# Antibody mutants against a MoaD/ThiS family protein

The target is a MoaD/ThiS family protein from Betaproteobacteria.

Target sequence: MSVVHINLPVPLRKLAKGATSIECQANTVLDALLKLDEIDASISARLLEDDRSALKRYINVYVDGKHISKTGGLQTTLANSSKLEIVTAFAGG

Starting antibody Fv, numbered sequentially along each chain: VH: QVQLVQSGAEVKKPGASVKVSCKASGYTDTDDATSWVRQAPGQGLEWMGVINASDLENYAQKLQGRVTMTTDTSTSTAYMELRSLRSDDTAVYYCARWEKDDKDVWGQGTTVTVSS VL: DIQMTQSPSSLSASVGDRVTITCRASEDVRHFLSWYQQKPGKAPKLLIYAADSRQTGVPSRFSGSGSGTDFTLTISSLQPEDFATYYCQQLYGAHTFGQGTKLEIK

Modelled complex:
Amino acid sequence: MSVVHINLPVPLRKLAKGATSIECQANTVLDALLKLDEIDASISARLLEDDRSALKRYINVYVDGKHISKTGGLQTTLANSSKLEIVTAFAGG
Amino acid sequence: QVQLVQSGAEVKKPGASVKVSCKASGYTDTDDATSWVRQAPGQGLEWMGVINASDLENYAQKLQGRVTMTTDTSTSTAYMELRSLRSDDTAVYYCARWEKDDKDVWGQGTTVTVSS
Amino acid sequence: DIQMTQSPSSLSASVGDRVTITCRASEDVRHFLSWYQQKPGKAPKLLIYAADSRQTGVPSRFSGSGSGTDFTLTISSLQPEDFATYYCQQLYGAHTFGQGTKLEIK
């Protein structure tokens, strides 16, 4: 299991009691996003489609500065100390 | 194929509130996010905020506390309410969504005039 | 909120000219930068998203470049229909617009 660091976007921080980031153990991006439910059970459902096969529209995830669409999507594997960044870019493009 | 239709023009006095609606037609996806953008006469675009169907919202700092954005997924309608209106809130208010094929869709705009 | 500064605020150019418009962010916005075109009385139209990706239906004379804090929109050969106001918008934080660049016919 890799220890990973997740930077939270502004809209999620109130669900995380103001935290800007968290750490968790996860092997894939999907696993890491599901682990956010330990903070608030509603978080992964706000990020993922109902069947968990894809991110919701306008949710972007980066691992170590690279968008996961270039690394395997939700199945992108995580190294120890990987840095995940969740960006909620709603509209405009 | 997708269209956003906004509610009609409003004339308001300072201190009042306005609630603008934005109804989507041709959509089957209820998860879309709606952005709100305004433009004062002769001025540039100003982002007001964004909300999705899961009530994840983010507002412009200058509007925090005066604005509330909501969605009604059963009618595919988004709402923007701006309270404690001032004359410098006079603007055209737009809603916009990003279709799943990356195409932006904009409402026709709603003119809100705030005058004493 | 992240500040976006466009340059120039306005310019005049002739049909066929190459035009560049720049946008500077007050902090790193990665590649979350869009460019819009707006004509008087109309809603804006997306041209470029993700800094350098052209929206469907946008002519190939429009291109975007940059990352981080410095971004450029280029129109390689100006056409009569390109006279408009152009805005950048960052989508990394609060989705702030630049102040706009008015492109006028010379």

All structures and binding outcomes described here are computed predictions, not measurements.

## 1. Light-chain H31V

Light-chain H31V, in CDR-L1, is predicted to be tolerated. The histidine hydrogen-bonds to and rests against Y62, on a target strand, whereas valine makes no lasting contact with the target. That interaction therefore seems dispensable in this setting. The starting design remains the incumbent.

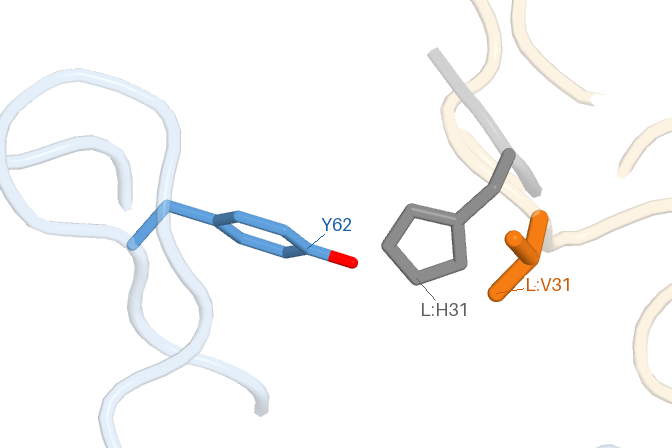
Light-chain H31V is shown near target Y62, with the old side chain gray, the new one orange and target residues blue. The close-ups each come from a single predicted structure, whose polar contacts are dashed; the discussion ignores those that don't recur across predictions.

## 2. Heavy-chain W98H and light-chain F32Y

With heavy-chain W98H and light-chain F32Y together, predicted binding is improved. In CDR-H3, the smaller histidine moves a backbone hydrogen bond from target Y58 to R57, keeps contact with A91, and trades packing against Y58 and G93 for F90. In CDR-L1, tyrosine retains phenylalanine's contacts with target Y62 and V87, reaches N60 and A89, and hydrogen-bonds to Y62. A ring bearing a hydroxyl plausibly suits this partly polar surface, although the two mutations' contributions cannot be separated. Both enter the incumbent.

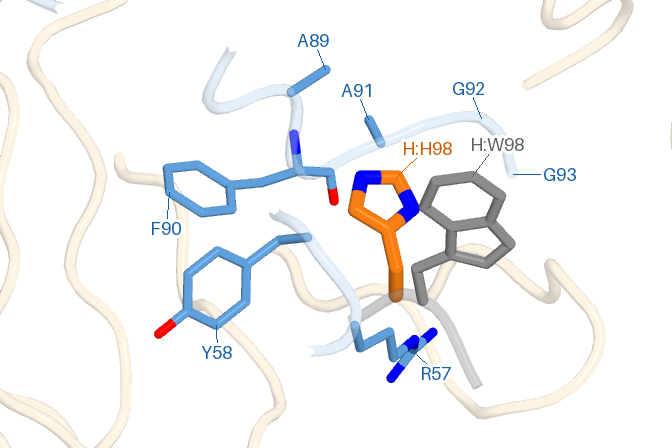
Heavy-chain W98H is shown with target R57, Y58 and A89 through G93.

## 3. Light-chain Y92L

Light-chain Y92L, in CDR-L3, comes out behind in the prediction. Tyrosine lies against target E85 and V87 and hydrogen-bonds to E85. Leucine preserves only the hydrophobic contact with V87, and nearby packing on target A91 also lapses. The position probably needs a polar tip to engage the carboxylate, and Y92 stays.

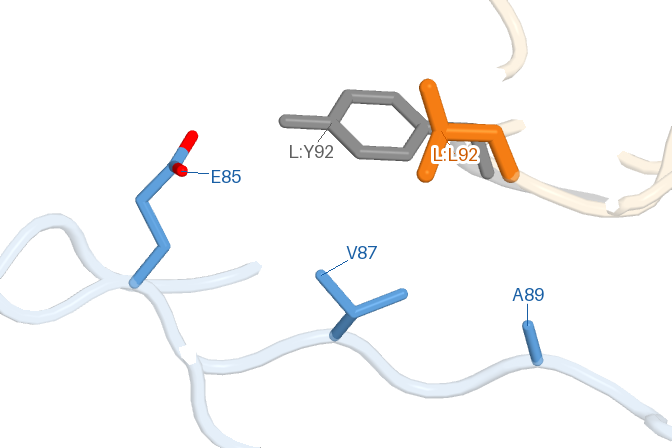
Light-chain Y92L is shown with target E85, V87 and A89.

## 4. Light-chain R30S

Light-chain R30S is predicted to be severely damaging. This CDR-L1 arginine forms a salt bridge with target E85, lies against Y62 and hydrogen-bonds to the backbone of G65. Serine has neither the charge nor the reach to do the same, which may explain why the mutant cannot be placed reliably on the target. The incumbent keeps R30.

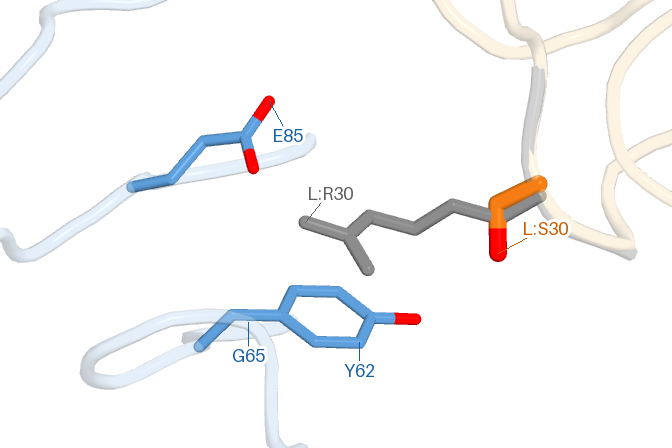
Light-chain R30S is shown with target Y62, G65 and E85, the mutant laid onto the earlier design's pose.

## 5. Heavy-chain S54L

Heavy-chain S54L ranks worse. In the incumbent, this CDR-H2 serine makes a backbone hydrogen bond with R46, in a target helix. The mutant's binding geometry is uncertain, so leucine's contacts cannot be described. Its bulk may hinder the loop's close approach to the helix. Serine is retained.

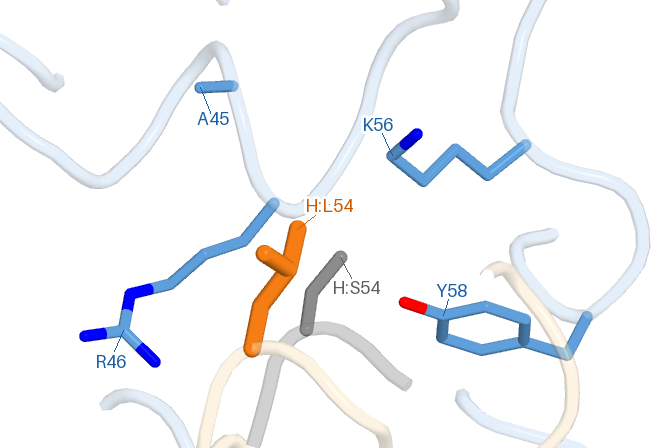
Heavy-chain S54L is shown with target A45, R46, K56 and Y58.

## 6. Light-chain Y32W and L91K

Light-chain Y32W and L91K leave predicted binding essentially unchanged. Tryptophan keeps the hydrogen bond to target Y62 and the contacts with N60 and A89, but its packing shifts from Y62 and V87 toward F90 and A91. In CDR-L3, lysine touches target F90 where leucine touched A91. Another aromatic hydrogen-bond donor appears acceptable at position 32, though one mutation could be offsetting the other. Neither is adopted.

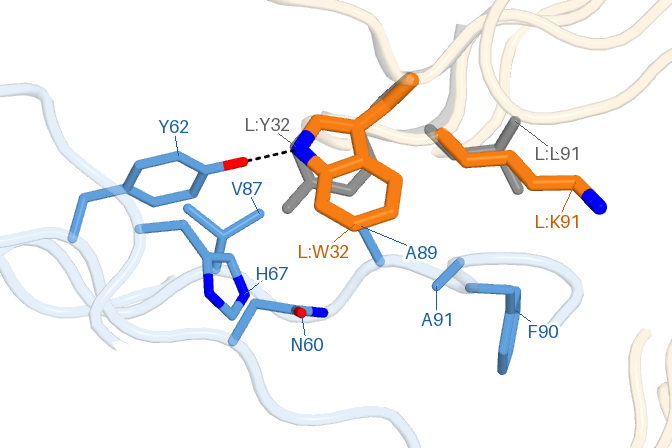
Light-chain Y32W and L91K are shown with target N60, Y62, H67, V87 and A89 through A91.

## 7. Light-chain R30G and S34T

Combining light-chain R30G and S34T, both in CDR-L1, is predicted to diminish binding sharply, and no reliable bound arrangement emerges. Glycine removes the side chain that engages target E85, Y62 and G65, while the serine replaced at position 34 only grazes G92. Given the result with R30S, loss of arginine is the likelier cause, but threonine is not tested alone. The incumbent stands.

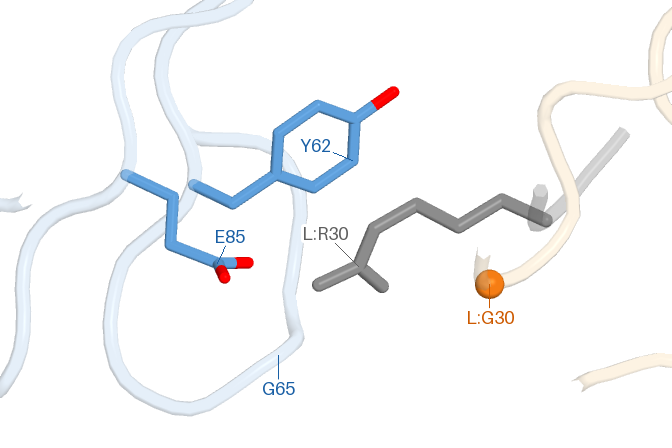
Light-chain R30G is shown with target Y62, G65 and E85.

## 8. Heavy-chain N52S

Heavy-chain N52S, in CDR-H2, is predicted to be advantageous. Asparagine has no persistent target contact, whereas serine hydrogen-bonds to target Y58 and sits against Y58 and F90. Heavy-chain S54 also gains a hydrogen bond to Y58, although heavy-chain E99 loses its backbone bond to target R57. The shorter side chain probably lets the loop settle against these aromatic rings while still offering a polar partner. This mutant becomes the incumbent.

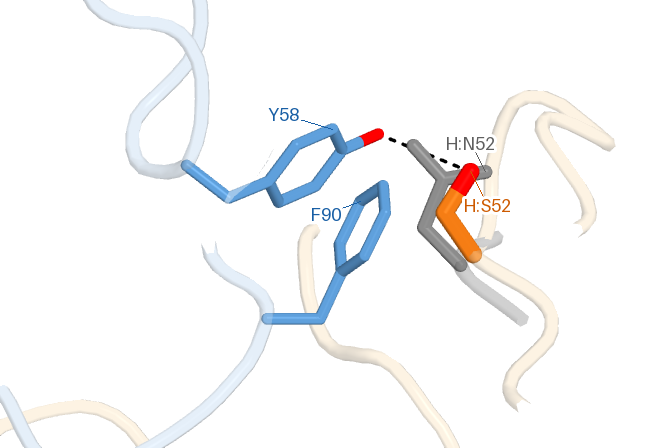
Heavy-chain N52S is shown with target Y58 and F90.

## 9. Heavy-chain V50F and H98T

Predicted binding is reduced by heavy-chain V50F with H98T. In CDR-H2, valine contacts target F90, but the larger phenylalanine meets T88 instead. Threonine preserves histidine's backbone bond to target R57 and its contact with F90, while losing A91. Heavy-chain S52 and L56 also lose F90, despite some new contacts elsewhere. Disturbed packing around that ring is a plausible cause, though neither mutation can be singled out. Both are discarded.

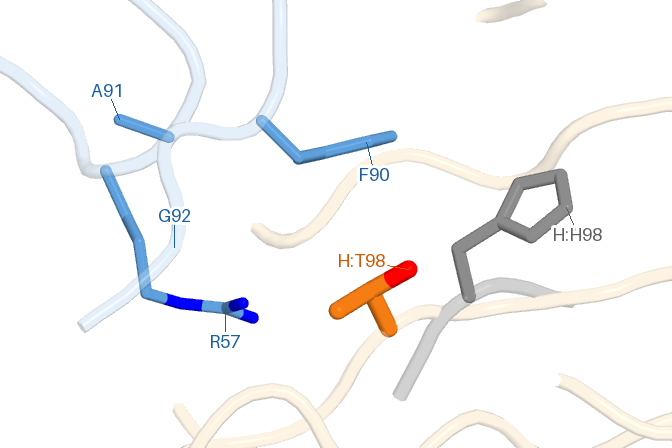
Heavy-chain H98T is shown with target R57, F90, A91 and G92.

## 10. Light-chain Y32V and L91D

The mutant carrying light-chain Y32V and L91D ranks worse. Tyrosine hydrogen-bonds to target N60 and Y62 and also covers V87 and A89, of which valine reaches only A89. Aspartate exchanges leucine's packing on target A89 and A91 for glancing contact with T88 and A91. Losing the ring and placing a carboxylate near nonpolar side chains could each be costly, and new CDR-H3 hydrogen bonds to the target's terminal glycines do not appear to compensate. The incumbent is unchanged.

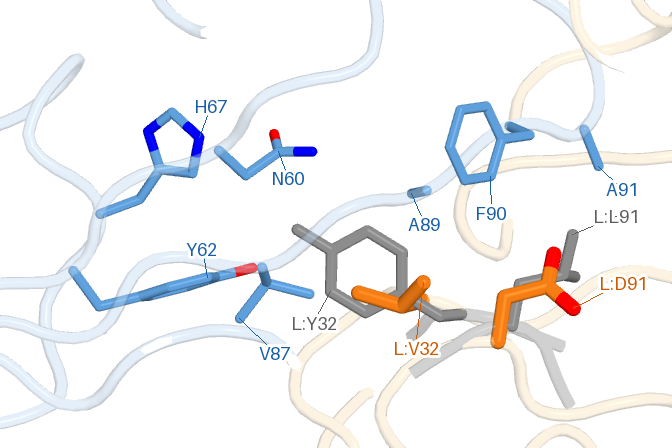
Light-chain Y32V and L91D are shown with target N60, Y62, H67, V87 and A89 through A91.

## 11. Heavy-chain D32Y and light-chain R30F

Heavy-chain D32Y with light-chain R30F comes out far behind in the prediction. In CDR-H1, aspartate only brushes target R57 and Y58, and tyrosine likewise brushes Y58. The light-chain change is more substantial: phenylalanine loses arginine's salt bridge to target E85 and its contacts with Y62 and G65. Alongside the serine and glycine mutants, this suggests that bulk cannot replace arginine's charge and hydrogen bonding, although D32Y may contribute. Neither mutation is kept.

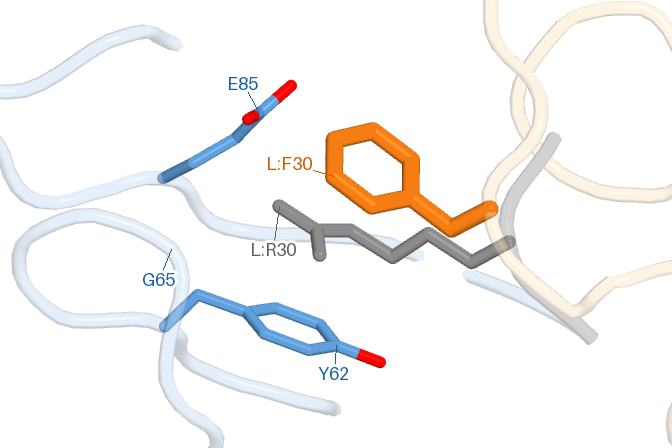
Light-chain R30F is shown with target Y62, G65 and E85.

## 12. Heavy-chain N58D

Heavy-chain N58D, in CDR-H2, is predicted to be damaging. Both side chains rest against V10 and P11 in a target helix, so the contacts do not explain the difference. One possibility is that a charged carboxylate is harder to strip of water beside this nonpolar patch than a neutral amide. N58 remains.

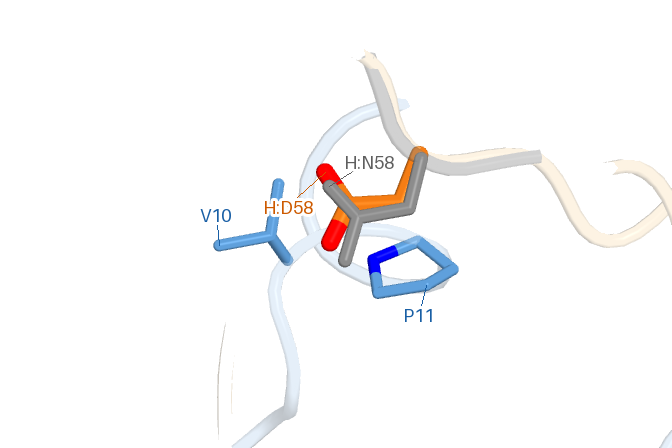
Heavy-chain N58D is shown with target V10 and P11.

## 13. Heavy-chain A33P and light-chain L91V

Heavy-chain A33P and light-chain L91V are together predicted to boost binding. In CDR-H1, proline keeps alanine's contact with target F90 and adds Y58. Valine retains target A91 but gives up A89. The target's tail also finds new partners: light-chain H31 hydrogen-bonds to the G93 backbone, light-chain Y32 touches G93, and light-chain H95 touches A91. Light-chain R30 loses its bond to target G65. Proline may fit the aromatic pair better, and valine may leave more room for the tail, but neither effect is isolated. Both mutations join the incumbent.

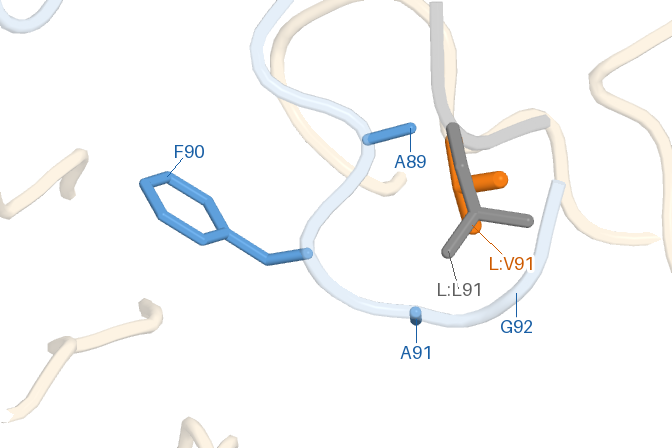
Light-chain L91V is shown with target A89, F90, A91 and G92.

## 14. Heavy-chain D31E and light-chain H95F

Heavy-chain D31E with light-chain H95F ranks worse. In CDR-H1, aspartate sits near the like-charged target E49, whereas glutamate forms a salt bridge with K56. In CDR-L3, phenylalanine contacts target F90 in place of histidine's A91. These changes look reasonable and leave the outcome unexplained, showing that a new salt bridge need not improve a design overall. The incumbent is retained.

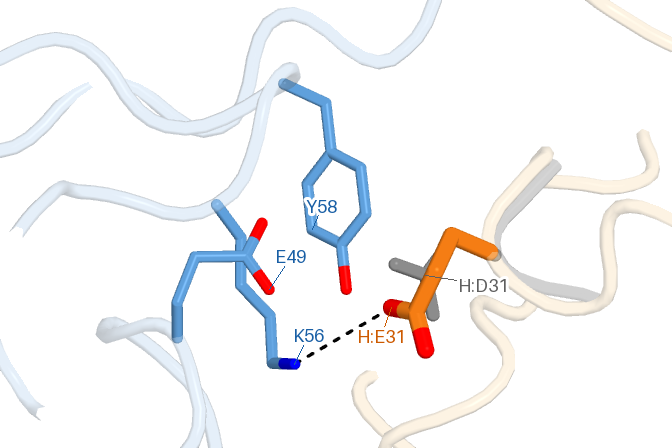
Heavy-chain D31E is shown with target E49, K56 and Y58.

## 15. Heavy-chain D104H

Heavy-chain D104H greatly reduces predicted binding. The CDR-H3 aspartate has no stable target contact, while histidine touches G92. Target G93 leaves light-chain H31 and Y32 for heavy-chain S35 and W47, and heavy-chain H98 loses target F90. Aspartate may therefore act indirectly, supporting a loop shape that positions the target's tail. It is kept.

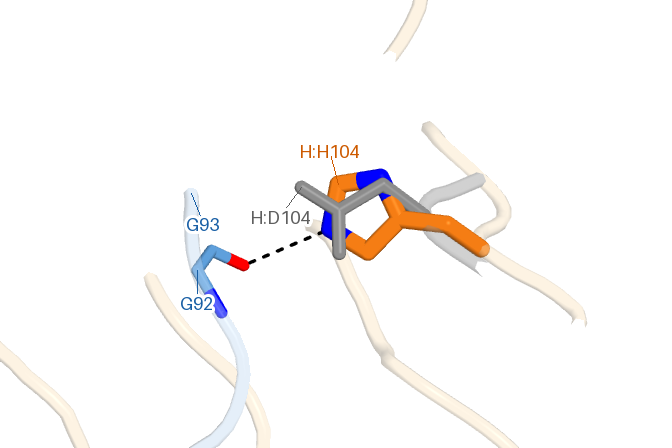
Heavy-chain D104H is shown with target G92 and G93.

## 16. Heavy-chain A53S

Heavy-chain A53S is tolerated in the prediction. Neither residue at this CDR-H2 position consistently touches the target, so the added hydroxyl seems to have little to offer. Elsewhere, light-chain H95 trades packing on target A91 for a hydrogen bond to the A89 backbone. The mutation is not carried forward.

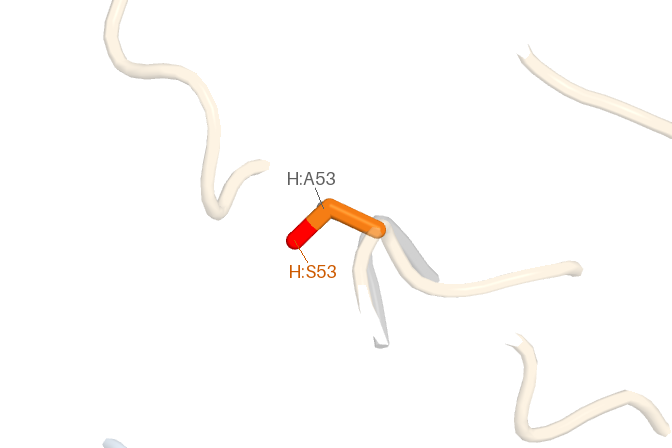
Heavy-chain A53S is shown, with no target residue close enough to be drawn.

## 17. Heavy-chain D104H and light-chain H95L

Heavy-chain D104H paired with light-chain H95L ranks far worse. The binding pose shifts, with the new histidine against target A91, where aspartate had no lasting contact, and leucine against G93 instead of A91. Light-chain H31 and Y32 again lose target G93, and heavy-chain S52 loses F90. Since D104H alone is strongly damaging in the prediction, it probably accounts for much of this result. The incumbent stands.

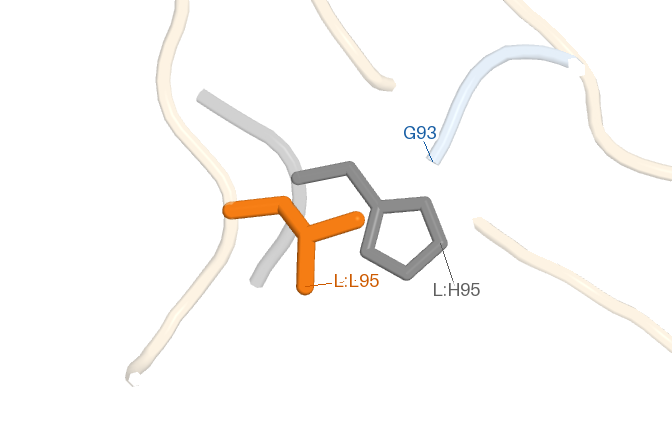
Light-chain H95L is shown with target G93, the old binder laid onto the new pose.

## The final design and what the target favors

The best design overall is mutant 13, which carries heavy-chain A33P, N52S and W98H with light-chain F32Y and L91V. Its predicted binding is far better than that of the starting design, and its interface is modelled with confidence.

Final sequence: VH: QVQLVQSGAEVKKPGASVKVSCKASGYTDTDDPTSWVRQAPGQGLEWMGVISASDLENYAQKLQGRVTMTTDTSTSTAYMELRSLRSDDTAVYYCARHEKDDKDVWGQGTTVTVSS VL: DIQMTQSPSSLSASVGDRVTITCRASEDVRHYLSWYQQKPGKAPKLLIYAADSRQTGVPSRFSGSGSGTDFTLTISSLQPEDFATYYCQQVYGAHTFGQGTKLEIK

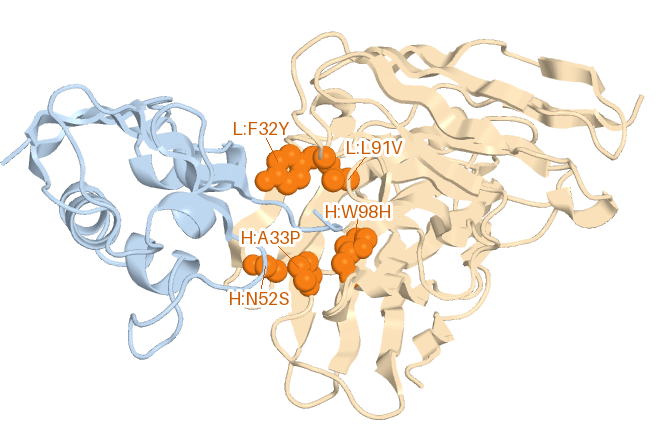
The final complex is shown with the target pale blue, the binder pale orange and side chains that differ from the start as orange spheres.

Along the target strands bearing Y62, E85 and V87, the predictions favor side chains that combine packing with polar bonds. Light-chain R30 supplies a long, positive partner for E85, and light-chain Y92 adds a hydroxyl to the same carboxylate. Light-chain position 32 appears to suit an aromatic hydrogen-bond donor directed at Y62.

Around target Y58 and F90, they favor compact residues: heavy-chain P33, V50, S52 and S54, with H98 alongside. Compact, nonpolar light-chain V91 meets target A91. Of the adopted mutations, only N52S is supported by a test on its own. In the final model, heavy-chain L56 also covers target P11, R46 and F90, and heavy-chain D32 and E57 pair with target R57 and K14, respectively, although none of these contacts is tested in isolation.

The predictions argue most strongly against replacing light-chain R30 or putting histidine at heavy-chain 104, even though D104 makes no steady target contact. They also disfavor leucine at light-chain 92 or heavy-chain 54, and a negative charge at heavy-chain 58, beside the nonpolar target V10 and P11.